User: The target is a ribosomal protein S18 acetylase RimI-like enzyme from Streptosporangiales.

Target sequence: MTVRPATRADIPELVRLREVLADRMAEDAGAPADDDWQEPYAKSLHERLGDPDVAVLVIDGDDGLAACGIGFIFQRFPGPGRWDGRFGYILGMATDPRHRRQGHGRAIMDALMSWYRDNDITRVDLHATSDGEPLYRSMGFTQPYPALTWLA

Starting nanobody, numbered sequentially along the chain: QVQLQESGGGLVQPGGSLRLSCAASGFTFSSYAMSWVRQAPGEGREWVSYISSGSKITYYADSVKGRFTIARDNVKNTLYLLMDSLKSDDTAVYYCARHKRKYSLYIDDEELYVWGQGTQVTVSS

Modelled complex:
């Protein structure tokens, strides 16, 4: 399997895979997914695919995309070990149900982490669904402090 | 000055194999994504393949998937295209190209910065 950058032609399939992820996150959080997010998401993808601080990576399947993941680089204040203040964040990790358990999530994560190393990023955060957590822990992700979320 | 020099083209029969090379100089090769692009007579350019600076992320046009392999050697500053199971439709001038920005994952014509002179690949029986 081959991890490749997304192109604008992939946007409809990226939206579909985001729907798969949104359903999983709603199940984990115990709240229904219910809004009209797809058009703003597609628009943001269209604008950000050339952004040097955004990685949108995909794997082709038999009929559409098998998997995707998104990596961000964002800026915070500098601190110990991070003098430029740059952090990574991974979101949008989704696999088509028909392609699960074929190592796609691992392949995308390996490629994202390679991209972060290229950019000298030494800290990468994510929020895991219950399905994704074993993978991320096997790659060395930990939770040294409780993660807390405030929802208005 | 950025310089790219392709080599390894030639005449080959259908089903044959070739390895193209692209020697790079004048920039930090390991910091830039690289691509192969081809142009057949009377046709526009076709994006053939892409490889990220760290080699972990690759792209192939549908027309070459499973037959072509892109690779790079960041110590020798060289980009490769291994071409197997060649078809007459693969006949073209092949160019290597450097992407404009360091560590770019953007596959679009506006991201291509500099091109080599090209190497001719001809597949005929």
């Amino acid at each position: 399997m081959t991890v490749r950058p997304a192109t604008r032609a992939d946007i409809p399939e990226l939206v579909r895979l985001r729907e798969v992820l949104a359903d999983r996150m709603a199940e984990d959080a115990g709240a229904p997914a219910d809004d009209d997010w797809q058009e703003p998401y597609a628009k943001s993808l269209h604008e950000r695919l050339g952004d040097p601080d955004v990685a949108v990576l995909v794997i082709d399947g038999d009929d559409g995309l098998a998997a995707c993941g998104i990596g961000f680089i964002f800026q915070r204040f500098p601190g110990p070990g991070r003098w430029d203040g740059r952090f990574g964040y991974i979101l949008g990790m989704a696999t088509d149900p028909r392609h699960r358990r074929q190592g796609h999530g691992r392949a995308i994560m390996d490629a994202l982490m390679s991209w972060y190393r290229d950019n000298d990023i030494t800290r990468v955060d994510l929020h895991a669904t219950s399905d994704g957590e074993p993978l991320y822990r096997s790659m060395g992700f930990t939770q040294p402090y409780p993660a807390l979320t405030w929802l208005a | 000055q950025v310089q790219l020099q392709e080599s390894g083209g030639g005449l080959v029969q259908p089903g044959g194999s070739l390895r193209l090379s692209c020697a790079a100089s004048g920039f930090t090769f390991s910091s830039y994504a690289m691509s192969w692009v081809r142009q057949a007579p009377g046709e526009g350019r076709e994006w053939v393949s892409y490889i990220s600076s760290g080699s972990k992320i690759t792209y192939y046009a549908d027309s070459v998937k499973g037959r072509f392999t892109i690779a790079r050697d960041n110590v020798k500053n060289t980009l490769y295209l291994l071409m197997d199971s060649l078809k007459s439709d693969d006949t073209a001038v092949y160019y290597c190209a450097r992407h404009k920005r360091k560590y770019s994952l953007y596959i679009d014509d506006e991201e291509l910065y500099v091109w080599g002179q090209g190497t001719q690949v001809t597949v005929s029986s």

Expert: All structures and outcomes here are computed predictions, with no experiment behind them.

User: What happens with T58N and R101Y in the nanobody?

Expert: The modelled interface deteriorates sharply. In the start, T58 in CDR2 forms a backbone-to-backbone hydrogen bond with target V3, and R101 in CDR3 bonds to the backbone of target G50. The variant has no reliable pose, so neither swap can be singled out.

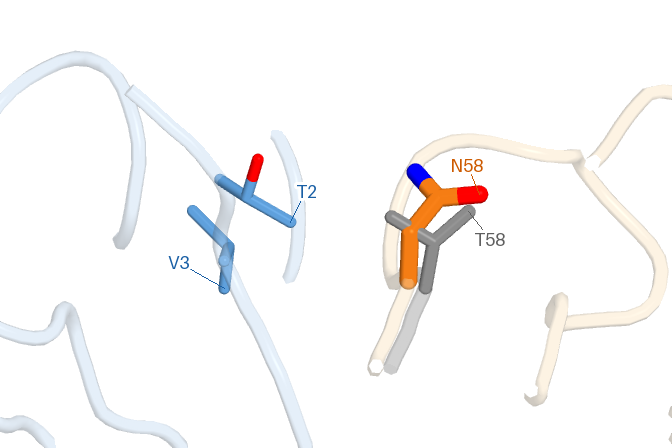
T58N beside target T2 and V3, with the old side chain gray, the new one orange and target residues blue. In every panel, a dashed line is a polar contact in that particular model; a bond that most other predictions lack is treated as absent in the text.

User: What about T58L and R101K?

Expert: This design scores above the start and becomes the current lead, with both swaps kept. L58 retains the bond to target V3 and adds packing against target T2, while K101 loses the bond to target G50 and finds no stable partner. Leucine's extra nonpolar contact may outweigh that loss.

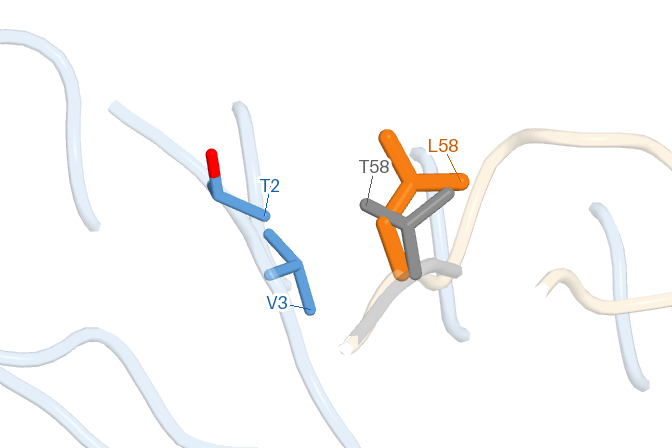
T58L beside target T2 and V3.

User: How do I57V and L58H fare on that background?

Expert: Predicted binding is greatly reduced. Binder I57 normally nestles among target R4, P5, L57 and A111. The shorter valine may underfill that patch, and histidine is more polar than the leucine it replaces, but there is no dependable pose to check either idea.

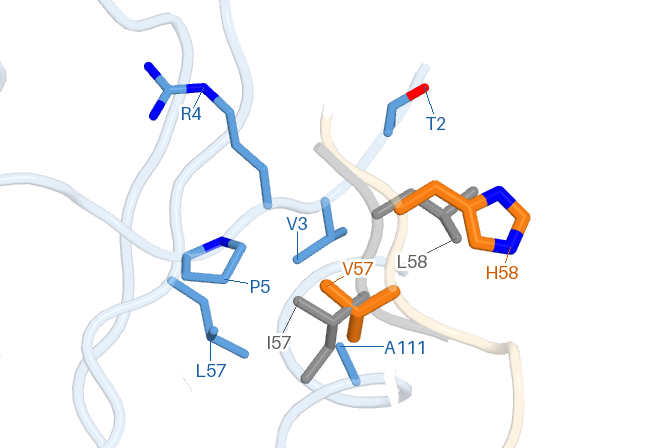
I57V and L58H overlaid on the earlier pose, with target T2, V3, R4, P5, L57 and A111.

User: And S53I with L105F?

Expert: The pair scores far below the current lead. S53 in CDR2 hydrogen-bonds to target D118, and L105 in CDR3 rests against target P5, A55 and W115. Isoleucine lacks the hydroxyl and phenylalanine may be too bulky, though the new contacts are uncertain.

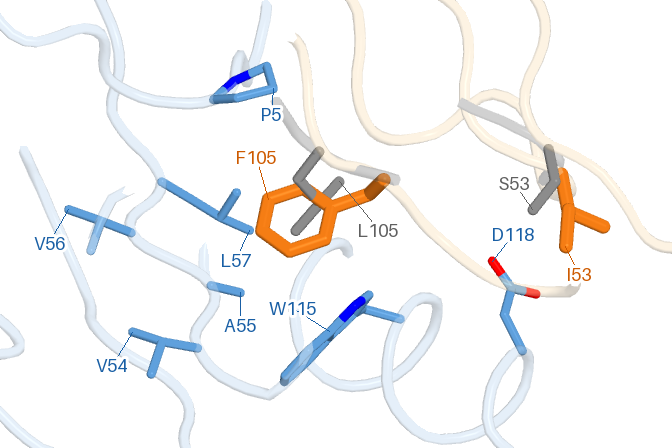
L105F and S53I with target P5, V54, A55, V56, L57, W115 and D118.

User: What do Y50M and S53H do?

Expert: The design is predicted to bind much more weakly. M50 in CDR2 touches target P5 as tyrosine does, but H53 only leans on target D118, without serine's hydrogen bond. Binder L105 also loses target A55. These losses may matter more than the gains: binder Y103 reaches target N119, and binder D108 forms a salt bridge with target R8.

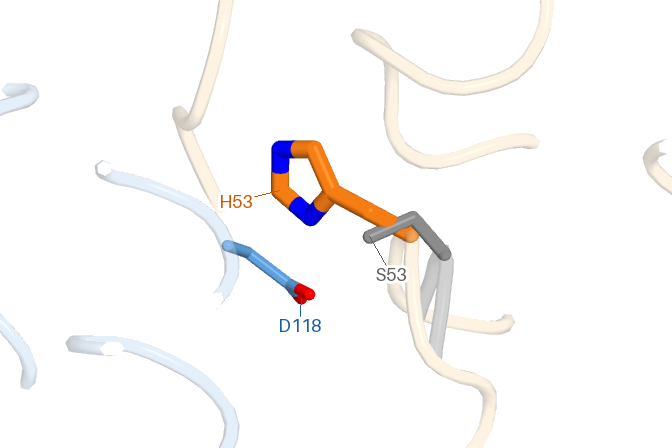
S53H beside target D118.

User: How about K56R and Y59K?

Expert: The modelled interface deteriorates badly, leaving no trustworthy pose. In the current lead, these CDR2 residues lie against target S114 and R4, respectively. Lysine at 59 would put a positive charge near that arginine, which may be unfavorable, and the broader head of R56 could also contribute.

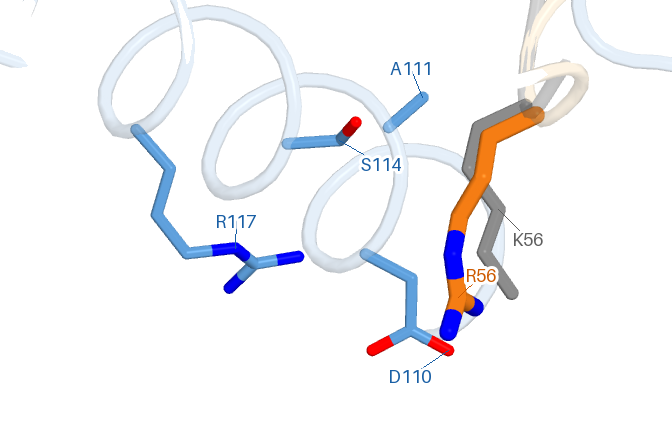
K56R overlaid on the earlier pose, with target D110, A111, S114 and R117.

User: What comes of L58F and Y103D?

Expert: Predicted binding falls steeply, and the nanobody cannot be placed with confidence. Before the swaps, L58 touches target T2, and Y103 in CDR3 lies against target D118. An aspartate could repel that acidic residue, while a rigid ring may fit poorly at 58.

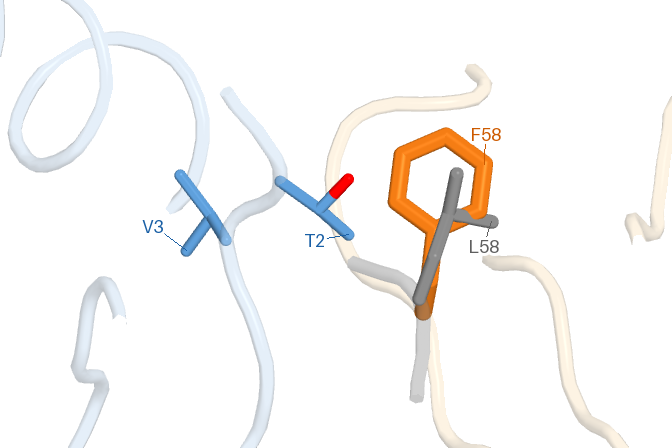
L58F beside target T2 and V3.

User: And L58I with L105M?

Expert: This design scores far below the current lead. Both swaps stay hydrophobic, yet no clear pose emerges. Shape may therefore matter, either where L58 meets target T2 or where the branched L105 fits against target P5, A55 and W115.

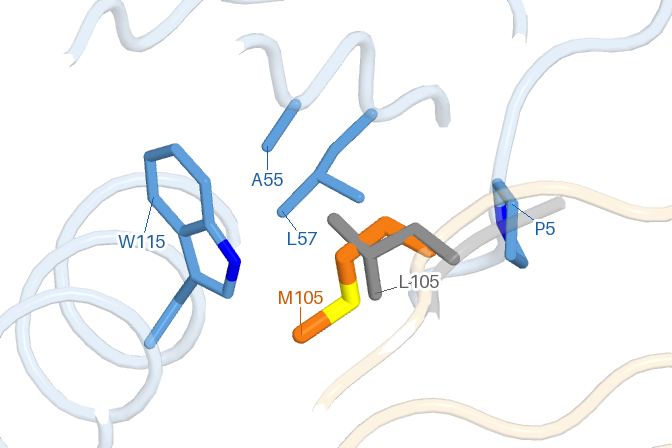
L105M among target P5, A55, L57 and W115.

User: What happens with K101R and Y103N?

Expert: Predicted binding is greatly improved, and this becomes the current lead, carrying L58, R101 and N103. Arginine restores the bond to target G50's backbone that lysine lacks. Where Y103 only rests on target D118, N103 hydrogen-bonds to its backbone and packs against both it and target N119. The backbone of binder G54 also gains a bond to target D118. The compact amide plausibly lets both loops settle against this helix, though the two swaps share the credit.

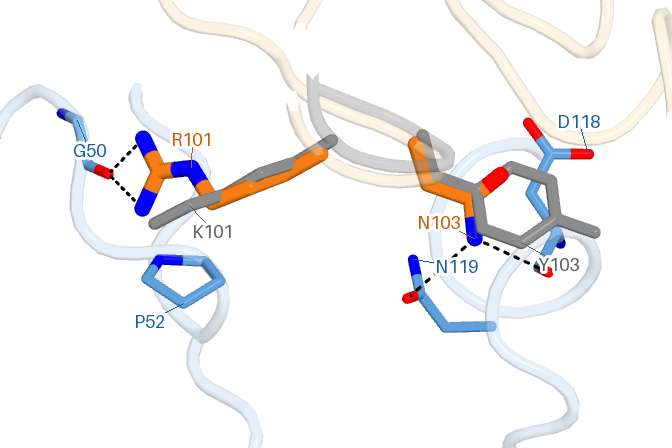
Y103N and K101R with target G50, P52, D118 and N119.

User: How do G54R and L58D compare with that?

Expert: They score far lower, with no reliable placement. G54 in CDR2 brings its backbone up to target D118, an approach that a large side chain might block. Aspartate at 58 puts a charge where leucine offers nonpolar packing to target T2.

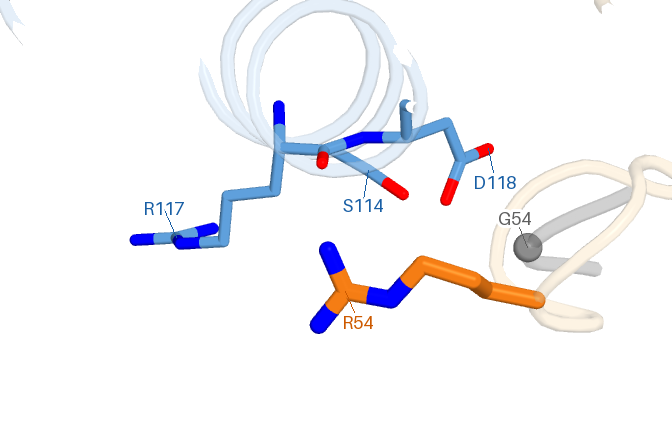
G54R beside target S114, R117 and D118.

User: What about L58T and N103A?

Expert: The modelled interface deteriorates greatly. T58 keeps the backbone bond to target V3 but loses target T2, and A103 gives up asparagine's hold on target D118 and N119. Binder Y50, G54 and I57 also lose contacts with target P5, D118 and R4, respectively. New packing by binder K56 and Y59 apparently fails to compensate.

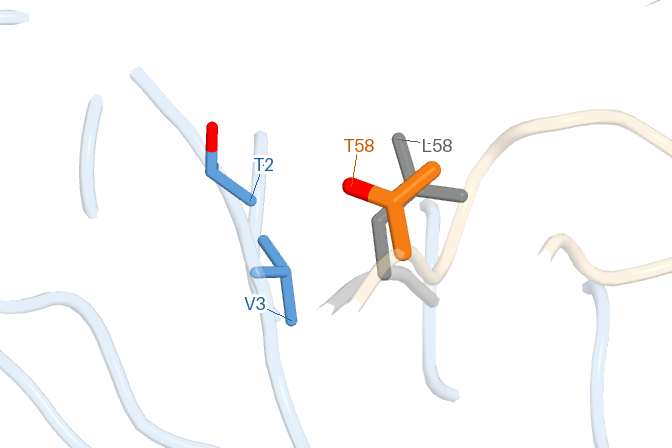
L58T beside target T2 and V3.

User: And S53G with L58V?

Expert: This pair is predicted to bind much more weakly. V58 keeps leucine's contacts with target T2 and V3, whereas G53 loses the hydrogen bond to target D118. The missing hydroxyl is the likelier cause, although the swaps are not tested separately.

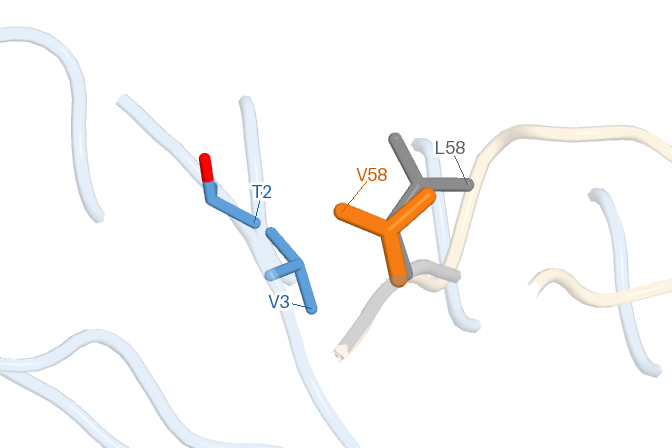
L58V beside target T2 and V3.

User: What do K56A and L58T give?

Expert: Predicted binding is sharply reduced, and the pose is uncertain. Alanine removes the long chain that lies against target S114, while threonine offers target T2 less nonpolar surface than leucine. Together they probably thin out CDR2's packing.

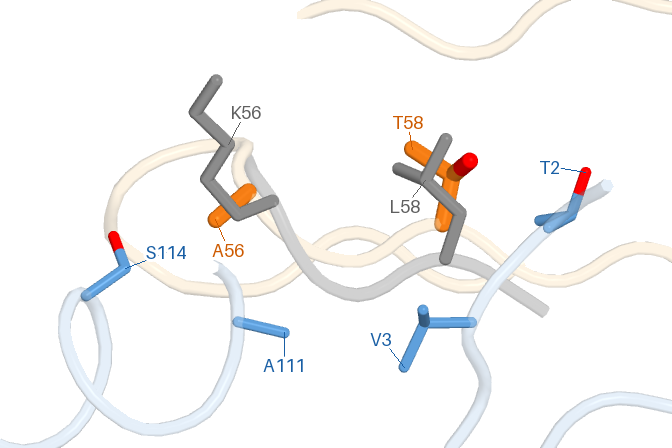
L58T and K56A with target T2, V3, A111 and S114.

User: What if K56A comes with N103P?

Expert: The design scores far below the current lead, and the pose shifts. A56 meets target A111 instead of S114. P103, with no side-chain amide to bond, only grazes target W115, D118 and N119. Binder G54 loses its bond to target D118, and binder Y50 and I57 lose target P5 and R4, respectively. Binder K102 gains target N119 and D120 but nears target R86, a possible source of repulsion.

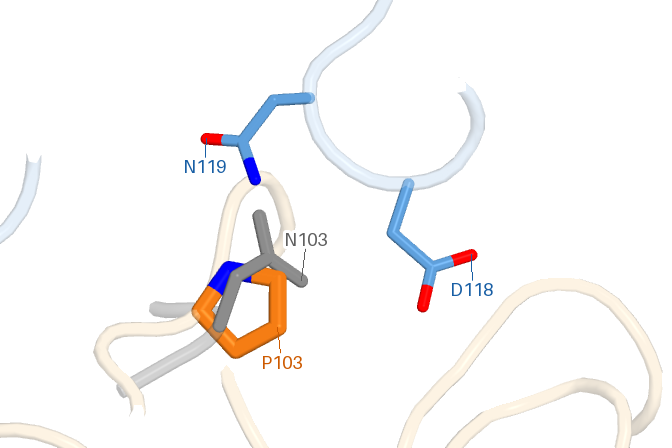
N103P beside target D118 and N119.

User: How do Y50P and L105D fare?

Expert: The modelled interface deteriorates severely, with no credible pose. In the current lead, Y50 and L105 both touch target P5, and L105 also reaches target A55 and W115. Burying aspartate on that nonpolar patch is probably costly, and proline may distort the nanobody's backbone.

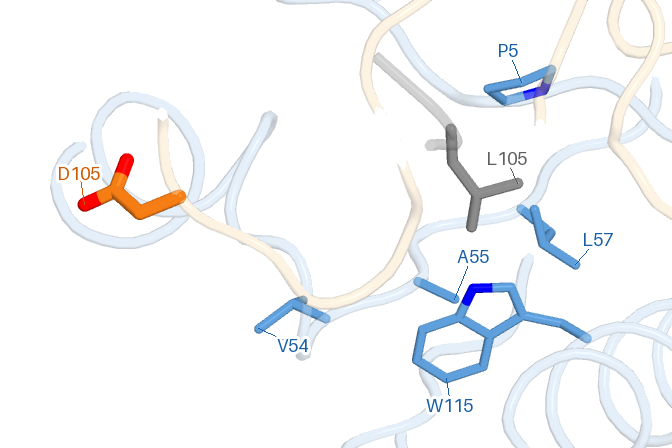
L105D overlaid on the earlier pose, with target P5, V54, A55, L57 and W115.

User: What about N103Y and Y106F?

Expert: Predicted binding is reduced. F106 in CDR3 keeps tyrosine's packing against target L49 and G50. Y103 still touches target D118 but loses asparagine's bond to it and the contact with target N119, and binder G54's bond disappears too. That points to position 103 as the likelier cause.

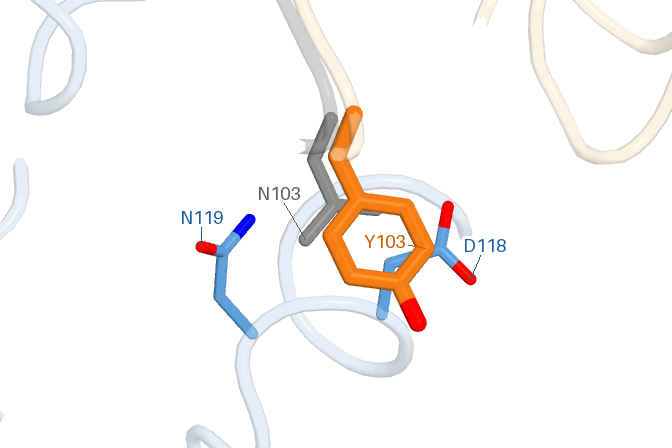
N103Y beside target D118 and N119.

User: And G54Y with L105D?

Expert: This design is predicted to bind far more weakly, and its placement is unresolved. Tyrosine may crowd glycine's close approach to target D118, while aspartate again replaces leucine's hydrophobic contact with target P5, A55 and W115. Either could be responsible.

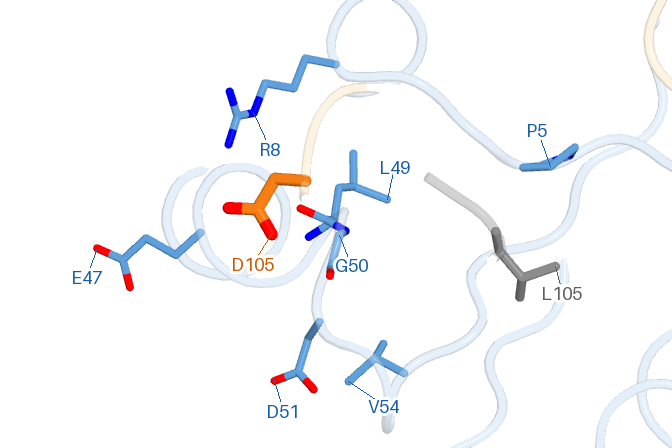
L105D overlaid on the earlier pose, with target P5, R8, E47, L49, G50, D51 and V54.

User: What happens with Y50F and L58I?

Expert: Predicted binding is essentially unchanged, so the current lead stays. F50 still touches target P5, suggesting the hydroxyl is dispensable, and I58 keeps leucine's contacts with target T2 and V3. This makes L105M the more likely problem in its earlier pairing with L58I.

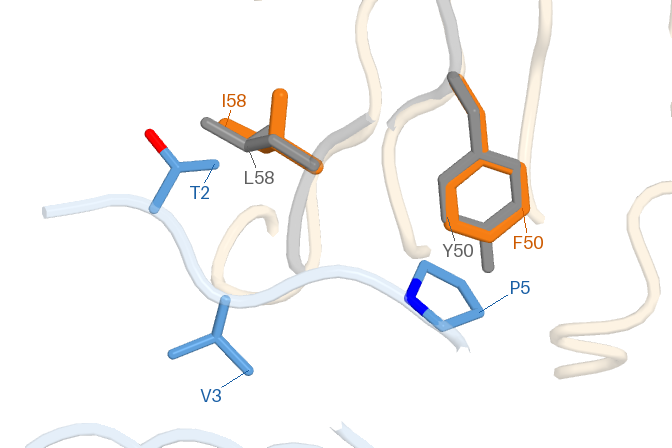
L58I and Y50F with target T2, V3 and P5.

User: Which design ranks highest overall?

Expert: The one differing from the start by T58L and Y103N. It scores far above the start, with a confidently predicted interface.

Its sequence: QVQLQESGGGLVQPGGSLRLSCAASGFTFSSYAMSWVRQAPGEGREWVSYISSGSKILYYADSVKGRFTIARDNVKNTLYLLMDSLKSDDTAVYYCARHKRKNSLYIDDEELYVWGQGTQVTVSS

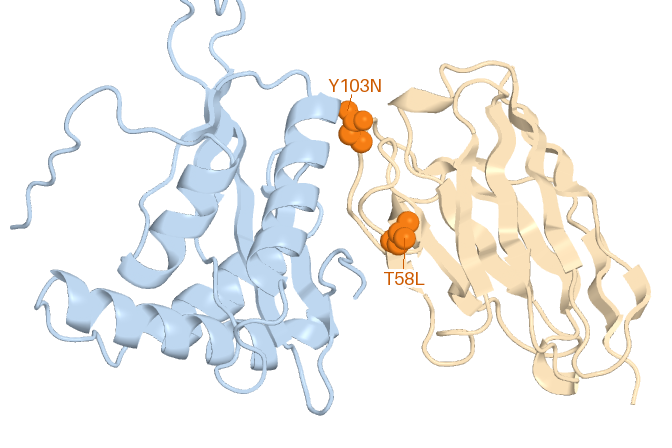
The whole complex, with the target pale blue, the binder pale orange and the T58L and Y103N side chains as orange spheres.

User: What does this target want from a binder?

Expert: The predictions favor compact hydrogen-bonding partners around target D118: serine at binder position 53, glycine at 54 and asparagine at 103. Near the target's N-terminal loop, they favor nonpolar packing from an aromatic ring at binder 50, isoleucine at 57, leucine or isoleucine at 58 and leucine at 105. Binder K56, Y59, Y106 and I107 add packing, while binder R101 bonds to target G50 and framework K65 forms a salt bridge with target D60.

Because the swaps come in pairs, the cautions are inferences. The predictions disfavor designs that put aspartate at binder 58, 103 or 105, add bulk at 53 or 54, shorten 56 or 57, reshape 105, or give up the hydrogen bonds to target D118.